# Edits to an antibody Fv directed at ribonuclease VapC

Target, ribonuclease VapC from Actinomycetes: MMTSPMLLDINVLVALSWDQHVHHGVAHERFAQLTEWSTCPVTEAGLVRVLMTESAVGRVVTGAEALGQLAALRTVTGWGFLHDDASLADSVIDLRVLMGRRQVTDLHLVNLAARNGRKLATFDAGLRESLVPADRAWVEVWSA

Starting Fv, with heavy (HC) and light (LC) chains each numbered sequentially: VH: EVTLKESGPALVKPTQTLTLTCTFSGFSLSEGGAAVGWIRQPPGKALEWLANIFGSDNKHYNPSLKNRLTISKDTSKNQVVLTMTNMDPVDTATYYCARLGRIGLDVWGQGTMVTVSS VL: DIQMTQSPSSLSASVGDRVTITCLASEDVIIYLAWYQQKPGKAPKLLIYAISKLQSGVPSRFSGSGSGTDYTLTISSLQPEDFATYYCQQAFRTPLTFGGGTKVEIK

In silico complex, binder last:
């Protein structure tokens, strides 16, 4: 049974890309169930930023190294790119749940995924819980 | 039951373009997560992956052959087409189409032998 | 490109023997490893995916193991229908690449 294609949240991309990540193993187990998966400009930029954050990955990663890892990620089987063309001003999800500035990127990614007929894969159960019930189908939470 | 079948010419002259069609049943490329790939095998040699196409029309090519390969689909006919330009005797092989599973190629066609010679 | 090196290239065995085939990847393929069986004149058949998971309809005498770059296909008690060529394949990065094959022959 084929699993629908997914847009991968930044935290999933980090878990897949950093072998010391606490979720590295479970990320790959879940990822292996996908035939097709996507990044978008926001998730790719977010991955690069997190990889270059020493406190997040426990070492210094240069810009060249982070961009090299991004380039390598785009060679992984089933990769596709979603153009960032979904506006929160024309949302297909209920944005009345937007209460704080820290939700903005998450809700953007859910809207982009939904507009493209895809789910957002994330480790953040709080994101899914924050949506109205009708919108929760657009988010798949990965956990051990 | 999922099946795939390759069709195309058995003999191609050097420099000509090969066109192969994969006709499949038991699944549709309009379904989420569906994908078909092409693989070849020269006589007595190992398997070589050529290209994949996904229901979203996302396409991946073997970089060593990228300038020679074009993959496309006709979802209404349940067909995938591979075109390979500038054929050479070293391209003589059995060509397979296969469904891309979770990991690996889970259902294969029977293959079609293509000979490239003058 | 990820190179897959398979050993041995051929082996001879008797029915009932335990057979082990090794596959070495040039870089970590995580869990994205598959094994195929191919009989002469036939298409390959998927046996094992995700290192150790048996494809539907595959007998339990087939097993896979390994991690990182080193992987093994084991046939616990070889049967007459198991004389074939076996290929490993990484499904982690494009280009998807296969091992050179291991031909299992009757002794």
């Amino acid at each position: 049974m084929m699993t629908s294609p997914m847009l991968l949240d930044i935290n999933v991309l980090v878990a897949l890309s950093w072998d010391q990540h606490v979720h590295h193993g479970v990320a790959h187990e879940r990822f292996a169930q996908l035939t097709e998966w996507s990044t978008c400009p926001v998730t790719e930029a977010g991955l690069v930023r997190v990889l270059m954050t020493e406190s997040a990955v426990g070492r210094v990663v240069t810009g060249a190294e982070a961009l090299g890892q991004l380039a390598a990620l785009r060679t992984v089987t089933g990769w596709g790119f979603l153009h960032d063309d979904a506006s929160l001003a024309d949302s297909v999800i209920d944005l009345r749940v937007l209460m704080g500035r820290r939700q903005v990127t998450d809700l953007h990614l859910v809207n982009l995924a939904a507009r493209n007929g895809r789910k957002l894969a994330t480790f953040d159960a709080g994101l899914r819980e924050s949506l109205v019930p009708a919108d929760r189908a657009w988010v798949e939470v990965w956990s051990a | 039951e999922v099946t795939l079948k390759e069709s195309g010419p058995a003999l191609v002259k050097p420099t000509q373009t090969l066109t192969l069609t994969c006709t499949f049943s038991g699944f549709s490329l309009s379904e989420g997560g569906a994908a078909v790939g092409w693989i070849r095998q020269p006589p007595g040699k190992a398997l070589e992956w050529l290209a994949n196409i996904f229901g979203s029309d996302n396409k991946h090519y073997n970089p060593s052959l990228k300038n020679r390969l074009t993959i496309s689909k006709d979802t209404s006919k349940n067909q995938v087409v591979l075109t390979m330009t500038n054929m050479d005797p070293v391209d003589t092989a059995t060509y397979y189409c296969a469904r891309l599973g979770r990991i690996g190629l889970d259902v294969w066609g029977q293959g079609t032998m293509v000979t490239v010679s003058s | 490109d990820i190179q897959m090196t398979q050993s041995p290239s051929s082996l001879s065995a008797s029915v009932g023997d335990r057979v082990t085939i090794t596959c070495l990847a040039s870089e970590d393929v995580i869990i994205y490893l598959a094994w195929y069986q191919q009989k002469p004149g036939k298409a390959p058949k998927l046996l094992i995916y995700a290192i150790s998971k048996l494809q539907s309809g595959v007998p339990s005498r087939f097993s896979g193991s390994g991690s990182g770059t080193d992987y093994t296909l084991t046939i616990s008690s070889l049967q007459p229908e198991d004389f074939a060529t076996y290929y490993c394949q990484q499904a982690f990065r494009t280009p998807l690449t296969f091992g050179g094959g291991t031909k299992v022959e009757i002794k």

All structures and outcomes described here were predicted by computation, and none was measured.

Design 1. HC Arg99, which lay against target Met2, was changed to Lys, and LC Phe92, which contacted target Val76 and Thr77, to Leu. Predicted binding was on par with that of the starting Fv, which remained the reference. LC Leu92 kept the packing and backbone hydrogen bonds, suggesting that neither required a ring. HC Lys99 only grazed target Met2.

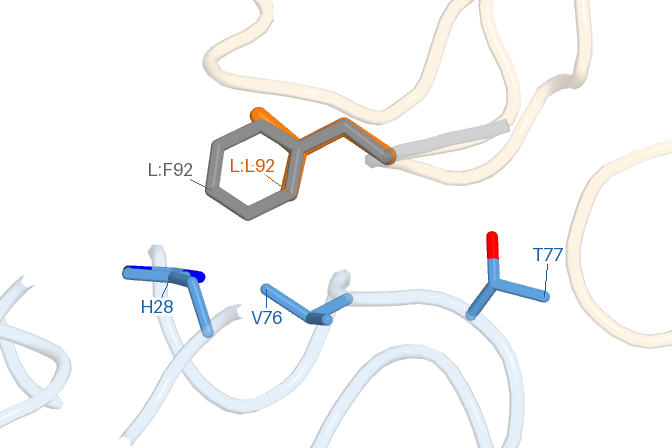
LC Phe92 to Leu beside target His28, Val76 and Thr77, with the old side chain gray, the new one orange and target residues blue. Throughout, dashed lines are the polar contacts of just the one model drawn; the discussion ignores those that don't recur across predictions.

Design 2. The edits were HC Gly33 to Asn, Ser56 to Glu and Gly101 to Asp. The first two positions had hydrogen-bonded to target Thr35 and Glu36, respectively, while the third made little contact. Affinity was expected to remain intact. HC Asn33 added a bond to the target Glu36 backbone, and HC Glu56 formed a salt bridge with target Arg118. Losses elsewhere, including the bond from HC Asn58 to target Trp79, may have offset these gains.

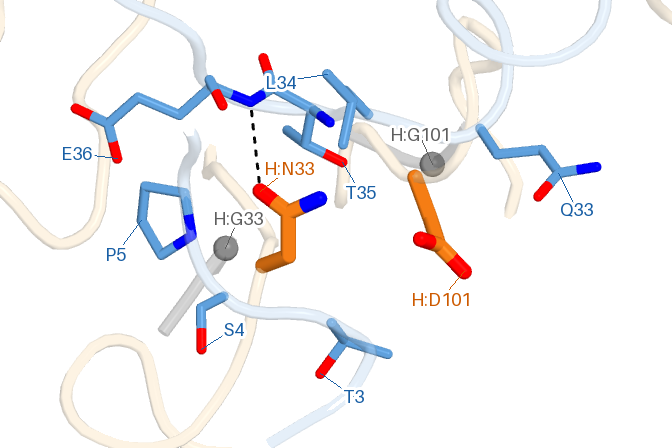
HC Gly33 to Asn and Gly101 to Asp, with target Thr3, Thr35 and Glu36.

Design 3. HC Gly32 to Leu, Gly33 to Arg and Arg99 to Phe replaced residues that, respectively, skimmed the target's N-terminus, bonded to its Thr35 and rested on its Met2. Neither variant nor reference was the better predicted binder. HC Arg33 kept the backbone bond, whereas HC Leu32 and Phe99 made no lasting contact, implying that positions 32 and 99 contributed little.

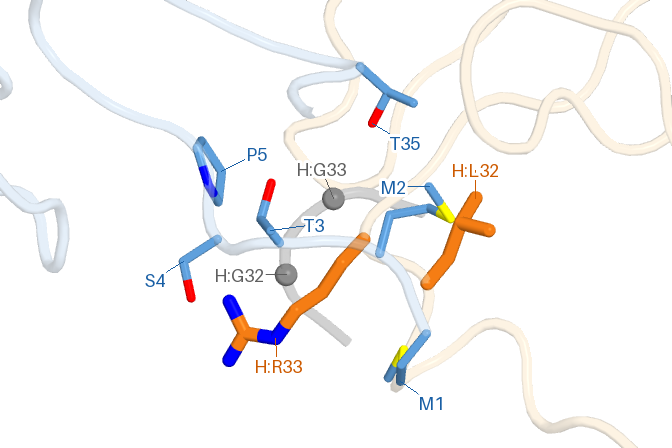
HC Gly33 to Arg and Gly32 to Leu, with target Met1 through Pro5 and Thr35.

Design 4. LC Ile31, touching target His28 and Ala32, was changed to Phe, and LC Thr94, hydrogen-bonded twice to target Thr75, to Ile. The modelled interface was plausibly as stable as before. LC Phe31 met target His28 and Glu29. LC Ile94, lacking a hydroxyl, kept only the bond between backbones, which apparently sufficed.

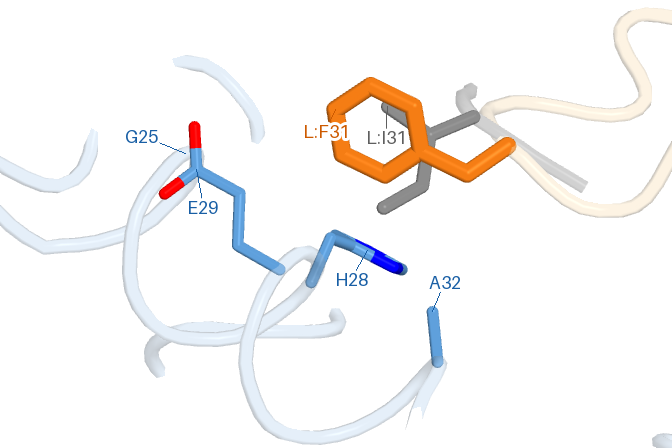
LC Ile31 to Phe, with target His28, Glu29 and Ala32.

Design 5. The sole edit was LC Tyr32 to Gly. The tyrosine had hydrogen-bonded to the side chain and backbone of target His28 and lain against target His28, Phe31 and Ala32. Predicted binding was worse than that of the reference. Glycine made no stable contact, and LC Ile31 also lost target His28. The ring and hydroxyl probably anchored this loop to the target helix.

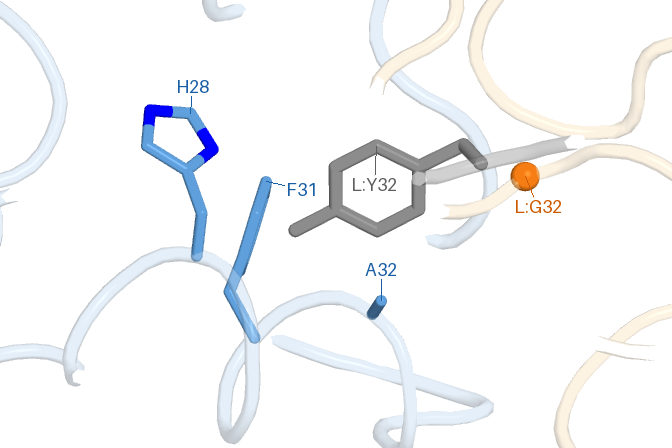
LC Tyr32 to Gly, with target His28, Phe31 and Ala32.

Design 6. HC Arg102 to Trp was combined with LC Phe92 to Glu and Leu96 to His. The arginine had contacted target Met1 and Gln33, the phenylalanine target Val76 and Thr77, and the leucine target Thr77. The edits were expected to lower affinity sharply. No binding geometry was reliably predicted, so contacts could not explain the drop. Burying polar groups at two hydrophobic LC positions was one possible cause.

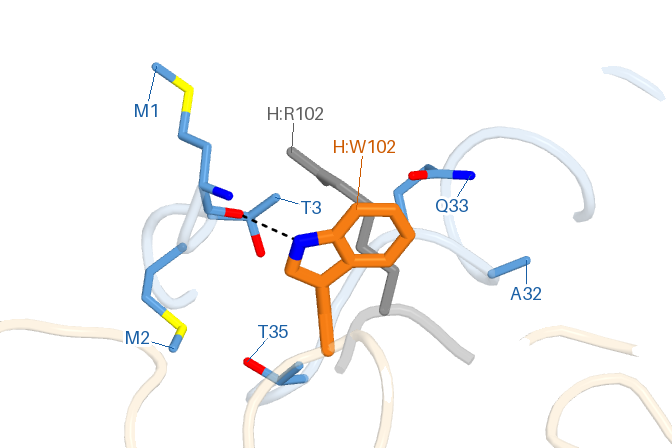
HC Arg102 to Trp, with target Met1, Gln33 and Thr35.

Design 7. HC Arg102, contacting target Met1 and Gln33, was changed to Ile, and LC Ile30, touching target His28, to Tyr. Neither variant nor reference emerged as the stronger predicted binder. Both new residues kept their packing partners. The hydrogen bond to target Met1 and some nearby packing were lost, and appeared dispensable.

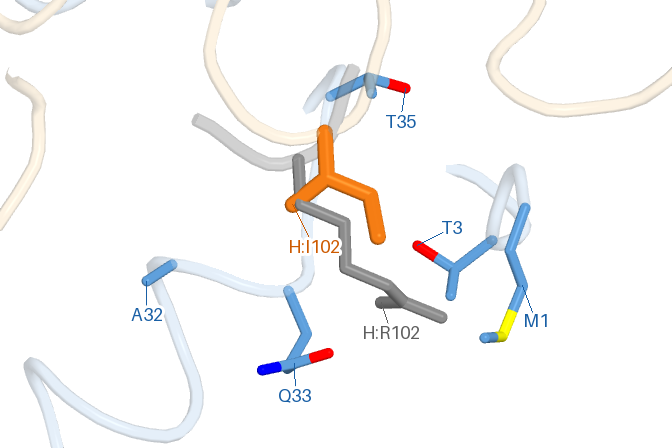
HC Arg102 to Ile, with target Met1, Ala32 and Gln33.

Design 8. HC Phe54, which rested against target Thr35, Glu36 and Gly78, was changed to Tyr. The modelled interface was plausibly more stable, and this design became the reference. The ring kept its packing and gained a hydrogen bond to the target Gly78 backbone. The added hydroxyl likely accounted for the improvement by satisfying a polar group in that loop, even as HC Arg99 lost its packing against target Met2.

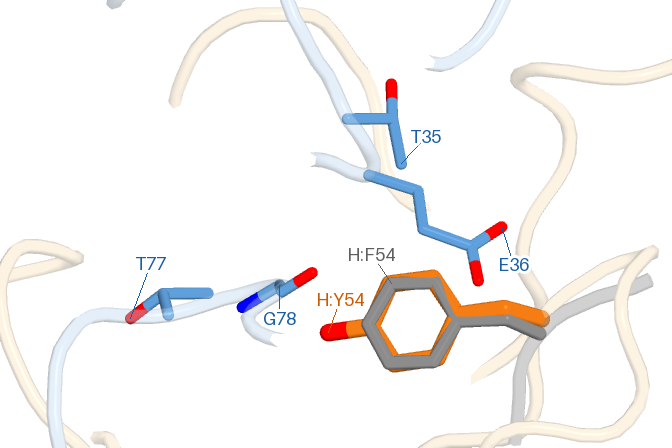
HC Phe54 to Tyr, with target Thr35, Glu36 and Gly78.

Design 9. The edits were HC Gly32 to Pro, Tyr54 to Phe and Arg102 to Glu. The old residues had, respectively, brushed the target's N-terminus, bonded to its Gly78 and touched its Gln33. Predicted binding fell below that of the reference. HC Pro32 reached target Ser4 and HC Glu102 stayed on target Gln33, but the bond to target Gly78 disappeared. Given design 8, the missing hydroxyl was a likely cause, although the other edits may have contributed.

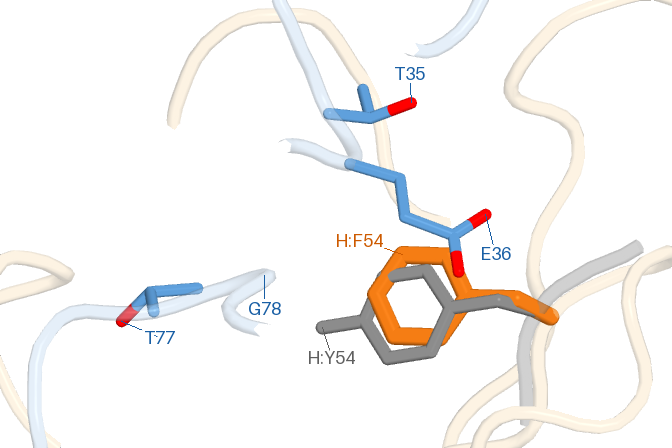
HC Tyr54 to Phe, with target Thr35, Glu36 and Gly78.

Design 10. HC Arg102, lying against target Gln33, was changed to Lys. This edit was expected to leave affinity intact. Lysine retained the charge but only brushed target Ala32, suggesting that the arginine's packing mattered little.

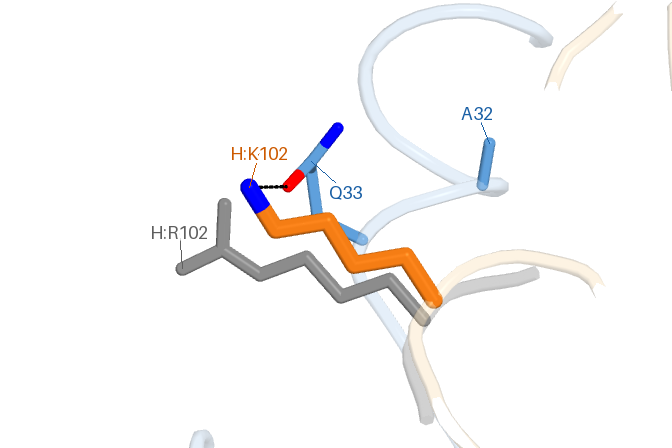
HC Arg102 to Lys, with target Ala32 and Gln33.

Design 11. HC Tyr54, contacting target Thr35, Glu36 and Gly78, was changed to Lys, and LC Leu96, touching target Thr77, to Trp. The reference was by far the better predicted binder. The variant could not be placed with confidence, leaving its contacts unknown. Losing the HC ring, crowding target Thr77 with a bulky indole, or both could have been responsible.

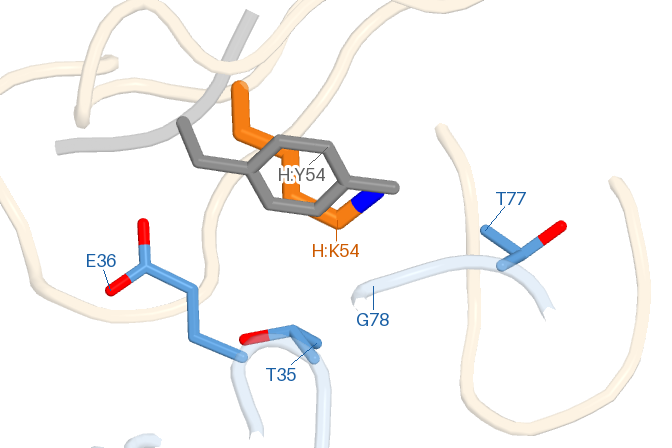
HC Tyr54 to Lys, with target Thr35, Glu36, Thr77 and Gly78.

Design 12. HC Tyr54 to Leu and His60 to Leu accompanied LC Ile31 to Gln. The HC residues had packed against and hydrogen-bonded to target Gly78 and Trp79, respectively, and the isoleucine had touched target Glu29 and Ala32. The modelled interface was plausibly far less stable. No reliable structure showed why, but leucine side chains could not have supplied either bond to the target backbone.

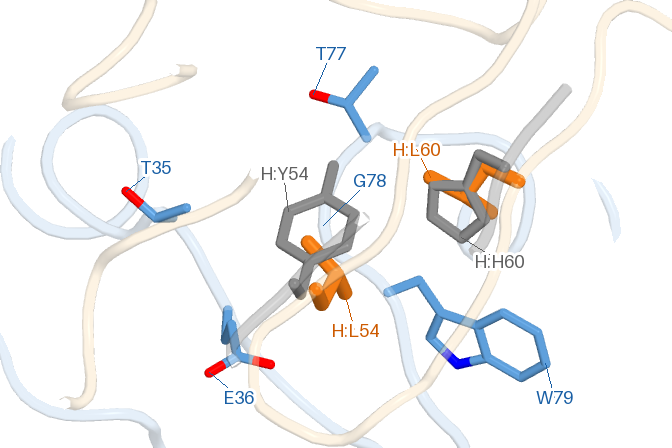
HC Tyr54 to Leu and His60 to Leu, with target Glu36, Gly78 and Trp79.

Design 13. HC Gly101, which scarcely reached target Thr35, was changed to Leu, and HC Ile103, which touched target Ala32, to Arg. Predicted binding exceeded that of the reference, and both edits were carried forward. HC Leu101 settled against target Met2. HC Arg103 lay along target Phe31 and Ala32 and hydrogen-bonded to the backbones of target Phe31, Leu34 and Thr77, as well as the Thr77 side chain. Arginine's reach and multiple donors probably suited the carbonyls at this helix end, although neither edit was tested alone.

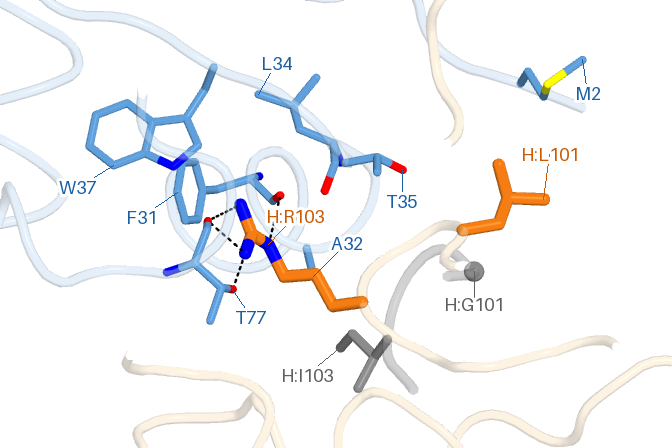
HC Ile103 to Arg and Gly101 to Leu, with target Met2, Phe31, Leu34 and Thr77.

Design 14. HC Gly33 to Asn was combined with LC Tyr32 to Trp and Arg93 to Thr. The glycine had bonded to target Thr35, the tyrosine to target His28, and the arginine to target Ala72 and Thr75. Affinity was expected to fall greatly. LC Trp32 and Thr93 formed none of those bonds, merely touching target Ala32 and Thr75, and HC Arg103 lost target Phe31 and Leu34. HC Asn33 added contacts and had been tolerated in design 2, so the LC edits were the likelier cause.

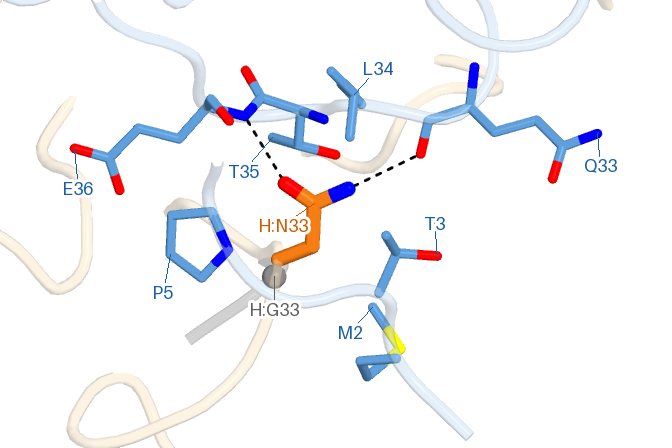
HC Gly33 to Asn, with target Thr3, Thr35 and Glu36.

Design 15. HC Gly104 to Lys accompanied LC Ala91 to Ser and Phe92 to Trp. The glycine had made no persistent contact, both LC backbones had bonded to target Thr77, and the phenylalanine had touched target Val76. The variant was the better predicted binder and became the reference. LC Trp92 now spanned target His28, Phe31 and Val76 and gained a backbone bond to target Thr77. LC Ser91 kept its bond, HC Lys104 stayed clear of the target, and HC Phe27 reached target Met2. The larger ring may have helped by bridging helix and loop, but its effect was not isolated.

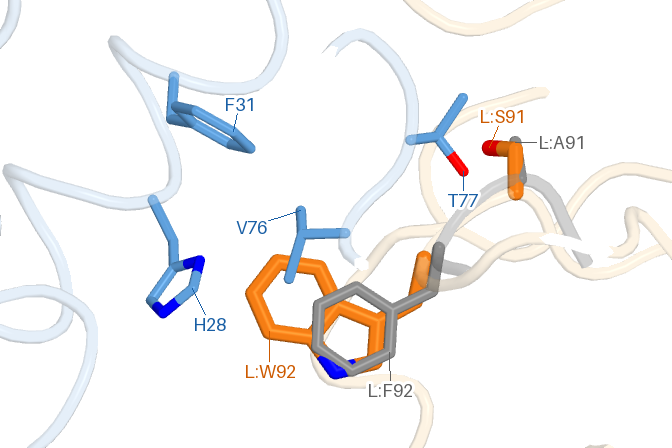
LC Phe92 to Trp and Ala91 to Ser, with target His28, Phe31, Val76 and Thr77.

Design 15 was the best overall and was predicted to bind far better than the starting Fv. It carried HC Tyr54, Leu101, Arg103 and Lys104, and LC Ser91 and Trp92.

Final Fv: VH: EVTLKESGPALVKPTQTLTLTCTFSGFSLSEGGAAVGWIRQPPGKALEWLANIYGSDNKHYNPSLKNRLTISKDTSKNQVVLTMTNMDPVDTATYYCARLLRRKLDVWGQGTMVTVSS VL: DIQMTQSPSSLSASVGDRVTITCLASEDVIIYLAWYQQKPGKAPKLLIYAISKLQSGVPSRFSGSGSGTDYTLTISSLQPEDFATYYCQQSWRTPLTFGGGTKVEIK

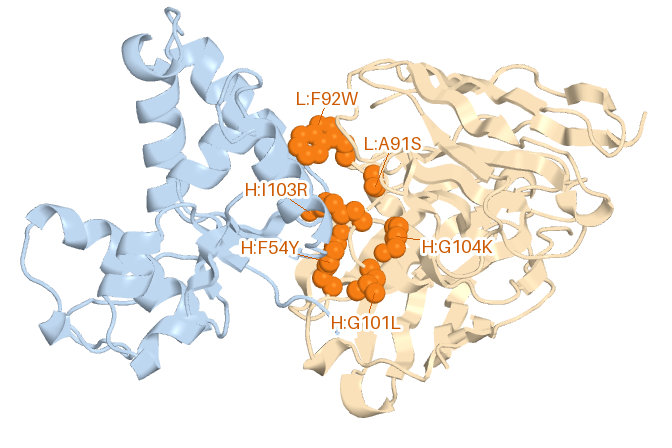
The final complex, with the target pale blue, the binder pale orange and side chains differing from the start as orange spheres.

The predictions favored side chains that combined packing with hydrogen bonds to the target backbone. At the target helix around His28 to Ala32, these were LC Tyr32 and HC Arg103. Along target Ala72 to Trp79, they were HC Tyr54 and probably HC His60 and LC Arg93. The favored designs also placed a large aromatic at LC 92, a modest aliphatic at LC 96 and a hydrophobic residue at HC 101, although only the two tyrosines were supported by single edits. HC 33 and LC 94 bonded through their backbones and tolerated substitution, as did HC 99 and 102 and LC 30 and 31. The predictions disfavored replacing either tyrosine, as well as combinations that put His or Trp at LC 96, put Glu at LC 92, or removed the side-chain hydrogen bonds of HC His60 or LC Arg93.